Stepwise mutation of a nanobody against a stress responsive alpha/beta barrel protein

The target was a stress responsive alpha/beta barrel protein from Burkholderiales, possibly a single domain of it.

Target sequence: MFSHTVLLKFTRSDEDFFKQIRDYTERMRAECDGVKELHFVQNESSRSSGFTHGFITSFVDEAAHDRYQNVPVHIELKQYMMPHVSDLVVLDSTIS

Starting nanobody, numbered sequentially along the chain: QVQLQESGGGLVQAGGSLRLSCAASGITSSNYFMAWYRQTPGKQRERIAIILDDGSTEYVDSVKGRFTISRDDAKNTMYLQMNSLIPEDTAVYYCNLINYGYDDFGIFWGRGTQVTVSS

Predicted complex (target, then binder):
């Protein structure tokens, strides 16, 4: 199993912005094979260091993660959201 | 690895102009956005302009009509033309690159360049 977690600091906080991101995640679930988990979540911790949201994703293997990264809908999501991200951190791990 | 180098800062009289440049190296694709931030002492960095990979631009109200962001993709270089400068524009200006490409994914910062506008 390959785990891919991204924490993001968003500079927008309007619900229309987050709804559009959730719509992209629904399209990604429908179009990508080998996705086990795909969640876009608000950071509920008071110990967030300013990271407002996260993507919690897992894949059957690293090859499935690589395909996910290159699907057109994922590129669309990044083009939409990344202008409104001031910081991010990525945790990628193979979990045997 | 992506590296950013600003140039063009300095001292200028109010009403004058400056042009900032930011050269990016280590770029392997065109899948990136670029932005200018500025920071005054005691305040957080503020993004003042962004230019997307399709050439579209956004500005904060305090610089609209006075500042123009542009990019030269052949040189991987971004510019900020700053006209009608006022003392309130005095700040350290930072280049920012947002790479959304798979191979070099990340957010990168320059070291900053000082702009000082005298009254």
């Amino acid at each position: 199993m390959f785990s891919h977690t991204v924490l993001l600091k968003f500079t927008r906080s309007d619900e229309d912005f987050f709804k559009q991101i959730r719509d992209y995640t629904e399209r990604m679930r429908a179009e990508c094979d080998g996705v086990k988990e795909l969640h876009f979540v608000q950071n509920e911790s008071s110990r967030s260091s300013g990271f407002t949201h996260g993507f919690i994703t897992s894949f059957v293997d690293e090859a499935a993660h690589d395909r996910y990264q290159n699907v057109p809908v994922h590129i669309e999501l990044k083009q939409y959201m990344m202008p409104h991200v001031s910081d991010l951190v990525v945790l990628d791990s193979t979990i045997s | 690895q992506v590296q950013l180098q600003e140039s063009g800062g300095g001292l200028v009289q109010a009403g004058g102009s400056l042009r900032l440049s930011c050269a990016a190296s280590g770029i392997t694709s065109s899948n990136y956005f670029m932005a200018w931030y500025r920071q005054t002492p005691g305040k957080q960095r503020e993004r003042i302009a962004i230019i997307l990979d399709d050439g579209s631009t956004e500005y904060v109200d305090s610089v609209k009509g006075r500042f123009t962001i542009s990019r030269d993709d052949a040189k991987n270089t971004m510019y900020l033309q700053m006209n009608s400068l006022i003392p309130e524009d005095t700040a350290v200006y930072y280049c920012n690159l947002i790479n959304y490409g798979y191979d070099d994914f990340g957010i990168f910062w320059g070291r900053g360049t000082q702009v000082t506008v005298s009254s």

All structures and binding outcomes below were computed by a predictive model, and none was measured experimentally.

Step 1 introduced I50L/L52Y into CDR2 of the starting nanobody, the initial incumbent (the best design so far). According to the structural model, binding was about unchanged. Both original side chains lay against target P83. Y52 maintained that contact while L50 only grazed the proline, so the larger ring brought no evident advantage. The incumbent stayed.

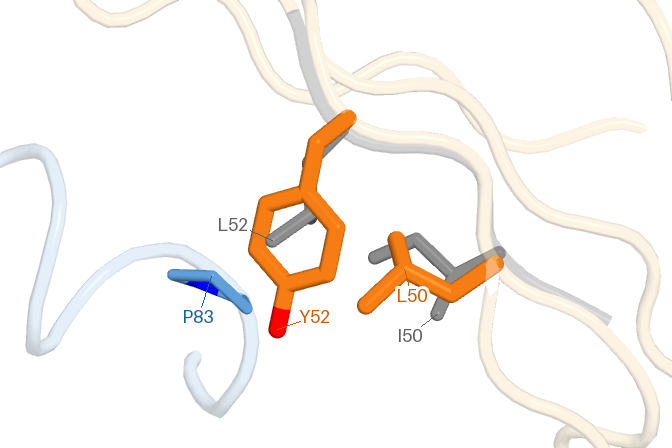
I50L/L52Y beside target P83, with old side chains in gray, new ones in orange and target residues in blue. In every panel, a dashed line is a polar contact in that particular model; the description keeps to bonds found in a majority of the models.

Step 2 tested D53E/F105I, and in silico affinity declined relative to the incumbent. In CDR2, the longer E53 formed a hydrogen bond to target Q79, which D53 had scarcely reached. In CDR3, F105 had rested on target K78, M82, L88 and V90, and isoleucine no longer reached V90. Binder Y102 and I107 also lost packing, so a looser CDR3 may have outweighed the added polar contacts.

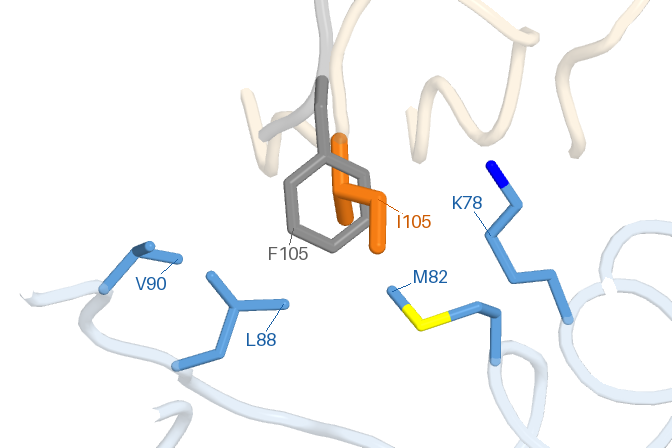
F105I with target K78, M82, L88 and V90.

Step 3, L52V/I98V/Y100N, was a large predicted setback. The model could not place the variant reliably. In the incumbent, L52 covered target P83, CDR3 residue I98 met M82, and Y100 both packed against and hydrogen bonded to K78 and Q79. Shrinking all three side chains plausibly removed too much buried surface.

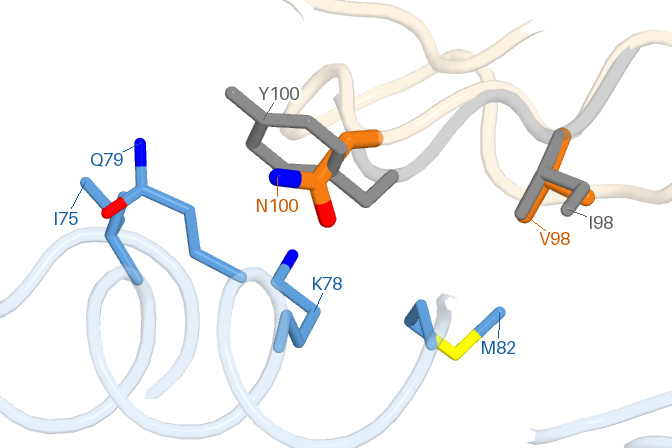
I98V/Y100N laid onto the incumbent's pose, with target I75, K78, Q79 and M82.

After N31L/F33V/F105E in step 4, predicted binding was reduced. In CDR1, L31 gained contact with target I75, but V33 gave up the phenylalanine's packing on Q79, M82 and P83. E105 traded a largely hydrophobic footprint for a salt bridge to target K78, and binder Y100 lost its hydrogen bond to Q79. The ion pair apparently did not offset these losses.

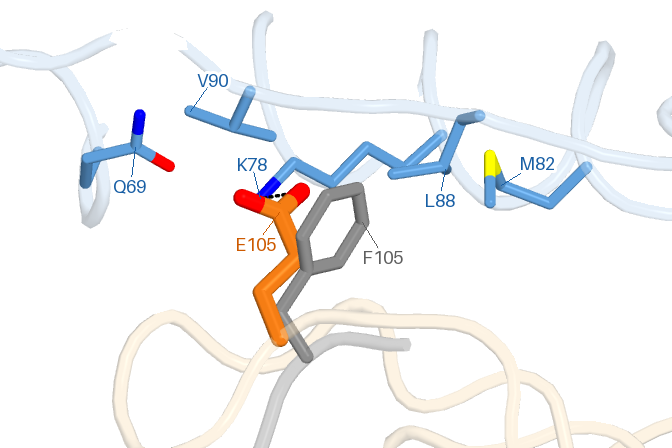
F105E with target K78, M82, L88 and V90.

For the I50G/D53N variant of step 5, modelled affinity fell. No dependable pose emerged, leaving the new contacts unknown. Glycine removed the side chain that had leaned on target P83 and may also have loosened the binder's strand, although a contribution from N53 could not be excluded.

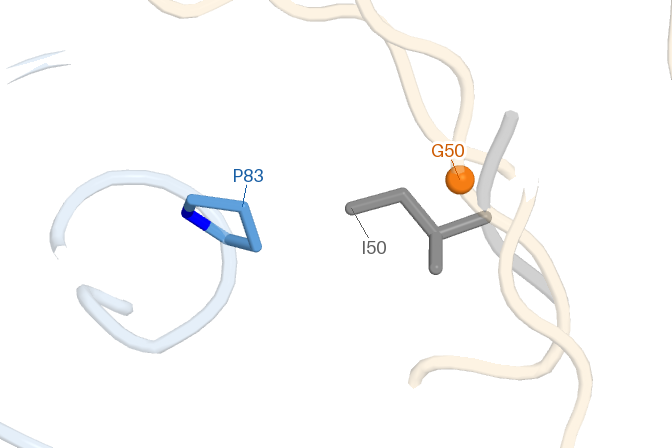
I50G beside target P83.

Step 6 introduced N31L/I98K/Y100L, which increased binding according to the structural model. I98 had only packed on target M82. K98 kept that contact and added hydrogen bonds to the backbone of M82, P83 and V85, where a helix gives way to a loop. Exposed carbonyls at a helix end generally suit a lysine's positive charge.

L100 lost the tyrosine's hydrogen bond to target Q79, but retained the backbone bond to K78 and extended its packing to M82. Binder D53 now bonded to Q79, and L31 brushed target I75 and Q79. The lysine offered an attractive explanation, though no variant isolated it. All three mutations entered the new incumbent.

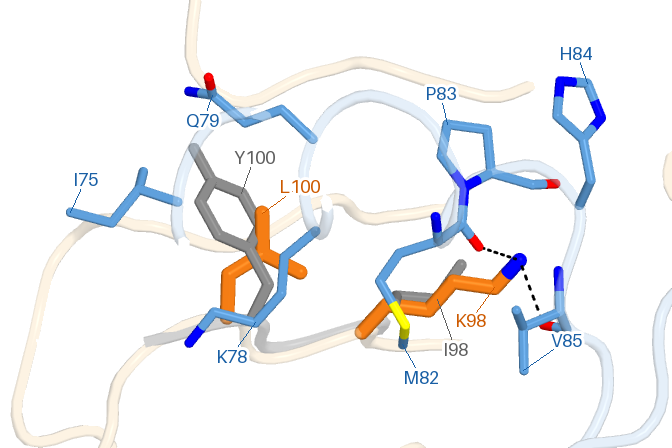
I98K/Y100L with target K78, Q79, M82, P83 and V85.

In step 7, the D53V/Y102S variant's in silico affinity dropped below the incumbent's. Valine could not reproduce the hydrogen bond from D53 to target Q79. In CDR3, Y102 had lain along target H65, D66 and Q69 and bonded to D66, whereas the short serine only skimmed N70. Either loss could have accounted for the decline.

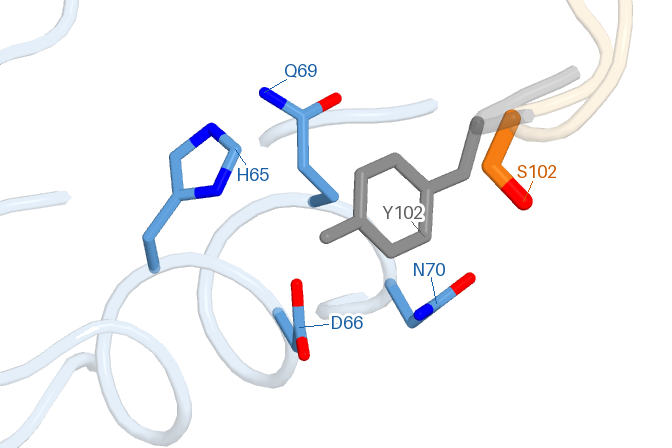
Y102S with target H65, D66, Q69 and N70.

Step 8, F33I/F105H, amounted to a neutral change in predicted binding. I33 still met target M82 and P83 but no longer Q79, and H105 made only glancing contact with K78, L88 and V90. Binder G101 gained a backbone hydrogen bond to target K78, while K98 and Y102 lost some contacts. The thinner interface did not explain the level result, and neither mutation was kept.

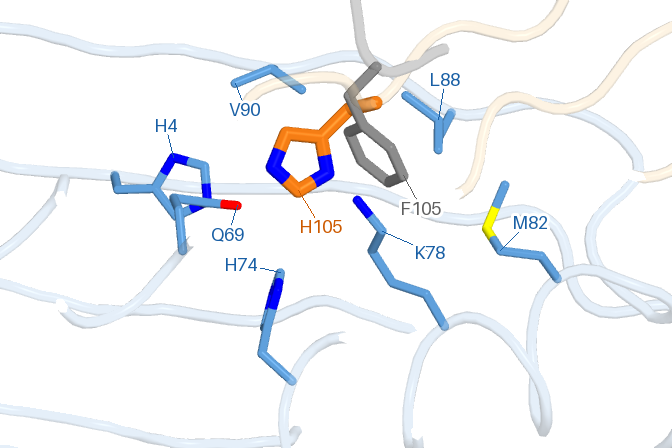
F105H with target K78, M82, L88 and V90.

Step 9 applied I50Y/D53T, after which computed binding weakened. Y50 sat against target P83 much as isoleucine had, while T53 lost the hydrogen bond to Q79 and found no stable partner. Binder Y102 gained a bond to target H65, but this evidently did not make up for the changes in CDR2.

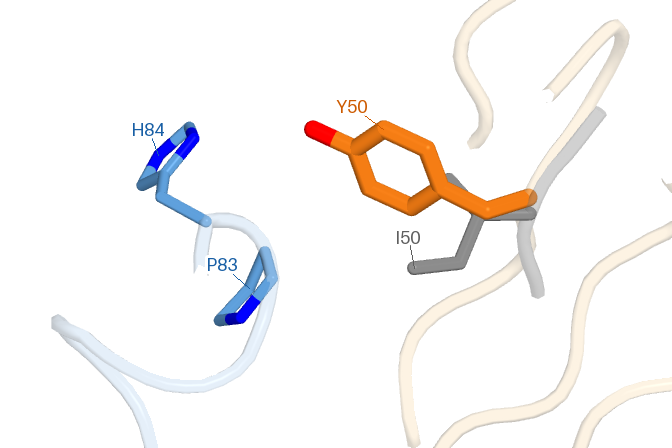
I50Y with target P83 and H84.

With F33Q/Y102H in step 10, predicted affinity rose above the incumbent's. Q33 touched only target P83, where phenylalanine had also reached Q79 and M82. H102 remained against target Q69 but gave up H65 and D66. These contacts did not explain the gain, though they suggested that neither original aromatic side chain was essential. The variant became the incumbent.

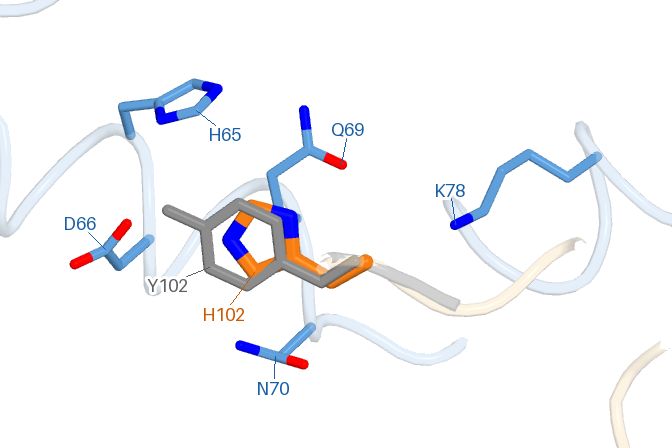
Y102H with target H65, D66 and Q69.

Step 11 tested L52F/L100V, and the structural model indicated a large decrease in binding. F52 still met target P83, and V100 still met K78, Q79 and M82. The backbone hydrogen bond to K78 shifted from binder position 100 to G101, while H102 and F105 picked up target N70 and V6. The beta-branched valine may have displaced CDR3, but the contacts alone did not account for so large a loss.

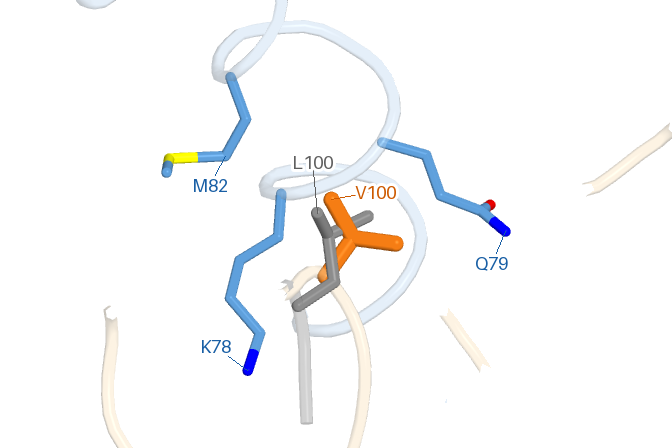
L100V with target K78, Q79 and M82.

In step 12, L100Y/I107P left in silico affinity far below the incumbent's, with no credible pose. Tyrosine had been accommodated at position 100 in the starting design, so suspicion fell more on the proline. I107 had spanned target M82, V85 and the strand from S86 to L88. Proline would shorten that reach and constrain the CDR3 backbone.

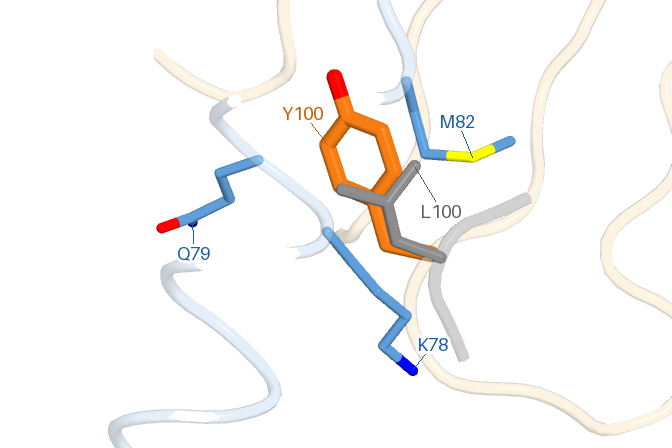
L100Y laid onto the incumbent's pose, with target K78, Q79 and M82.

Step 13, G101Q/H102K, was a predicted improvement. Whereas H102 had contacted only target Q69, K102 lay along D66 and Q69 and formed a salt bridge with D66, a natural pairing for an acidic helix surface. Q101, like glycine, hardly engaged target K78. Binder Q33 also gained a hydrogen bond to the backbone of target Q79. The salt bridge was a plausible but unisolated cause, and both mutations were carried forward.

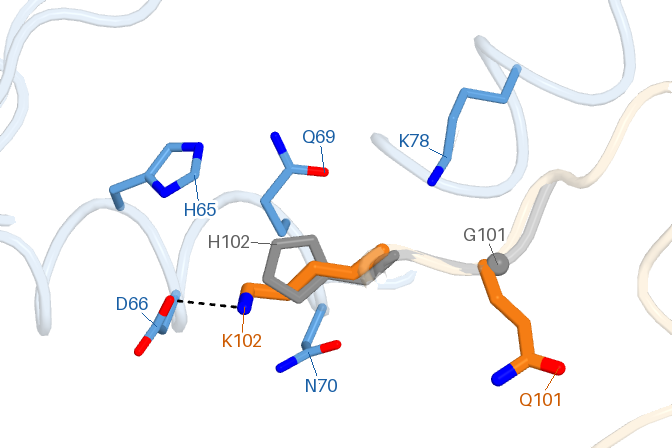
G101Q/H102K with target D66, Q69 and K78.

After K102Y/F105W in step 14, modelled binding was reduced. Y102 added contact with target H65 but replaced the salt bridge to D66 with a hydrogen bond. W105 reached target V6 and M81 in addition to K78, M82 and L88, while binder D53 lost its packing on Q79. The broader footprint did not help, perhaps because the charge pair was gone or the indole was too bulky.

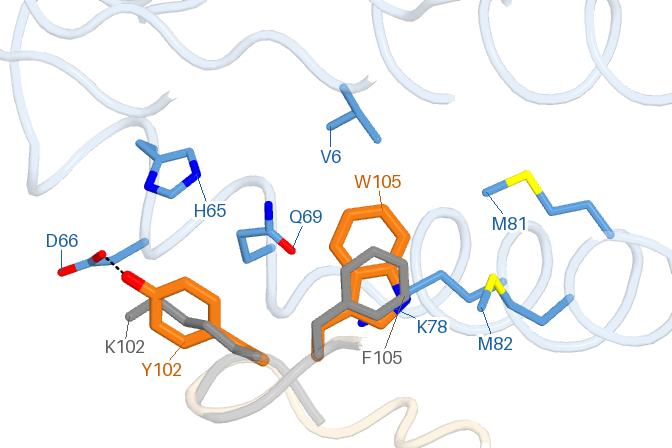
K102Y/F105W with target V6, H65, D66, Q69, K78, M81 and M82.

For I50S/K98Y in step 15, predicted affinity fell sharply, and the model settled on no trustworthy complex. Serine offered little nonpolar surface to target P83, and tyrosine lacked the flexible, charged tip with which K98 had bound the backbone of M82, P83 and V85. Both changes probably weakened the same region.

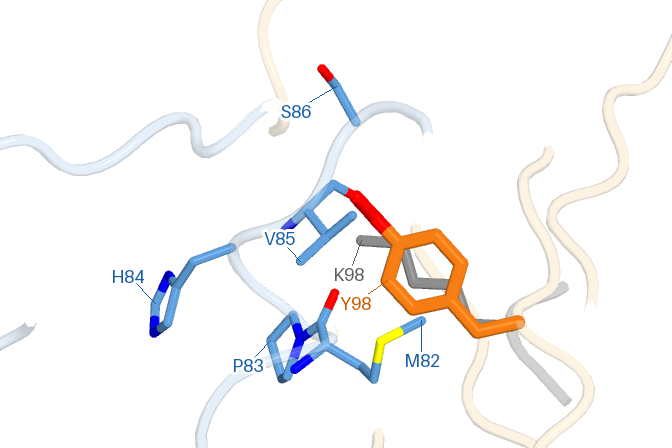
K98Y with target M82, P83, H84 and V85.

Step 16 introduced D53S/F105M, which greatly decreased binding according to the structural model. S53 preserved the hydrogen bond to target Q79 but not the packing against it. M105 made only marginal contact with target K78 and V90, leaving M82 and L88. Because histidine had also packed lightly here without a penalty, lost contact alone was an incomplete explanation. A flat ring of moderate size may have mattered.

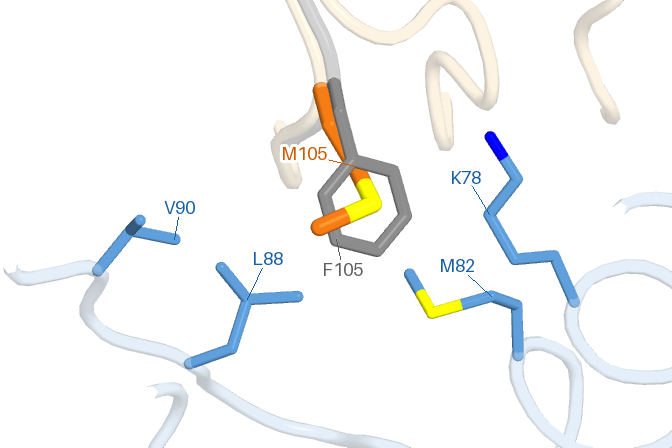
F105M with target K78, M82, L88 and V90.

In step 17, the Q33I/K98M/F105W variant's in silico affinity declined steeply, and its pose was unresolved. Isoleucine lacked the amide that let Q33 bond to the backbone of target Q79, and methionine matched lysine's shape without its hydrogen bond donor. I33 had been tolerated in step 8 and W105 had yielded a pose in step 14, which pointed tentatively to the loss of K98.

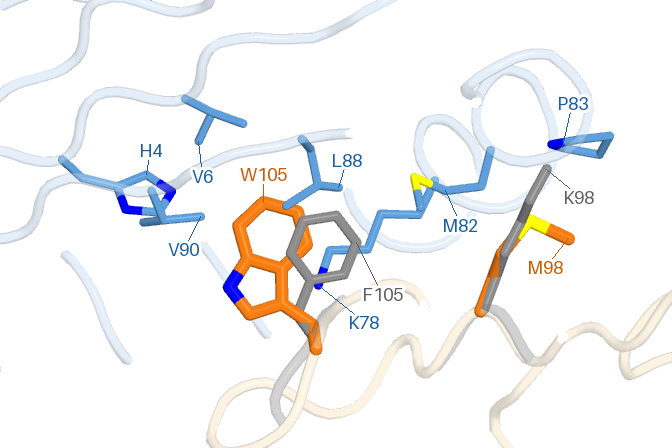
K98M/F105W with target K78, M82, P83, L88 and V90.

The best design overall was the incumbent from step 13, which differed from the start by N31L/F33Q/I98K/Y100L/G101Q/Y102K. Its predicted binding was far better than that of the starting nanobody, and its interface was modelled with moderate confidence.

Final sequence: QVQLQESGGGLVQAGGSLRLSCAASGITSSLYQMAWYRQTPGKQRERIAIILDDGSTEYVDSVKGRFTISRDDAKNTMYLQMNSLIPEDTAVYYCNLKNLQKDDFGIFWGRGTQVTVSS

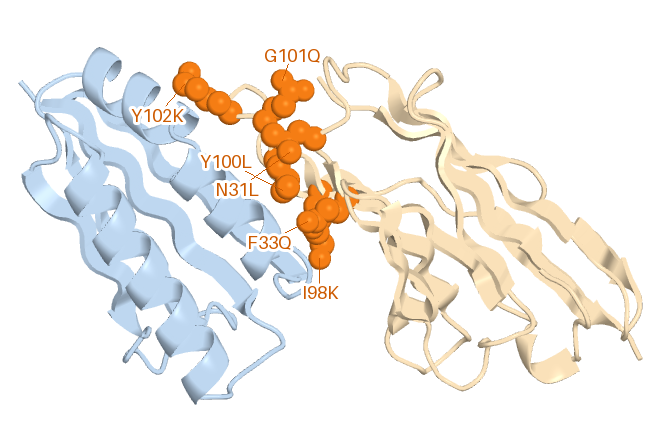
The final complex, with the target in pale blue, the binder in pale orange and side chains that differ from the start as orange spheres.

The predictions favored a binder that covered target K78, Q79, M82 and P83, with CDR3 reaching D66 on one side and the S86 to L88 strand on the other. Lysines were favored at binder position 98, facing the backbone at the helix end, and at 102, facing target D66. Nonpolar contact came from binder L100 on the helix, F105 over target M82 and L88, I107 along the strand, I50 and L52 on P83, and L31 on I75. Binder Q33 and D53 supplied polar partners for target Q79, and framework residue R47, never varied, bonded to the backbone of P83.

The predictions disfavored variants that replaced K98 or D53, or that carried very small residues at 50, valine or asparagine at 100, proline at 107, or an aliphatic, acidic or oversized side chain at 105. Because every step combined mutations, these preferences were inferences from sets of changes rather than effects of single residues.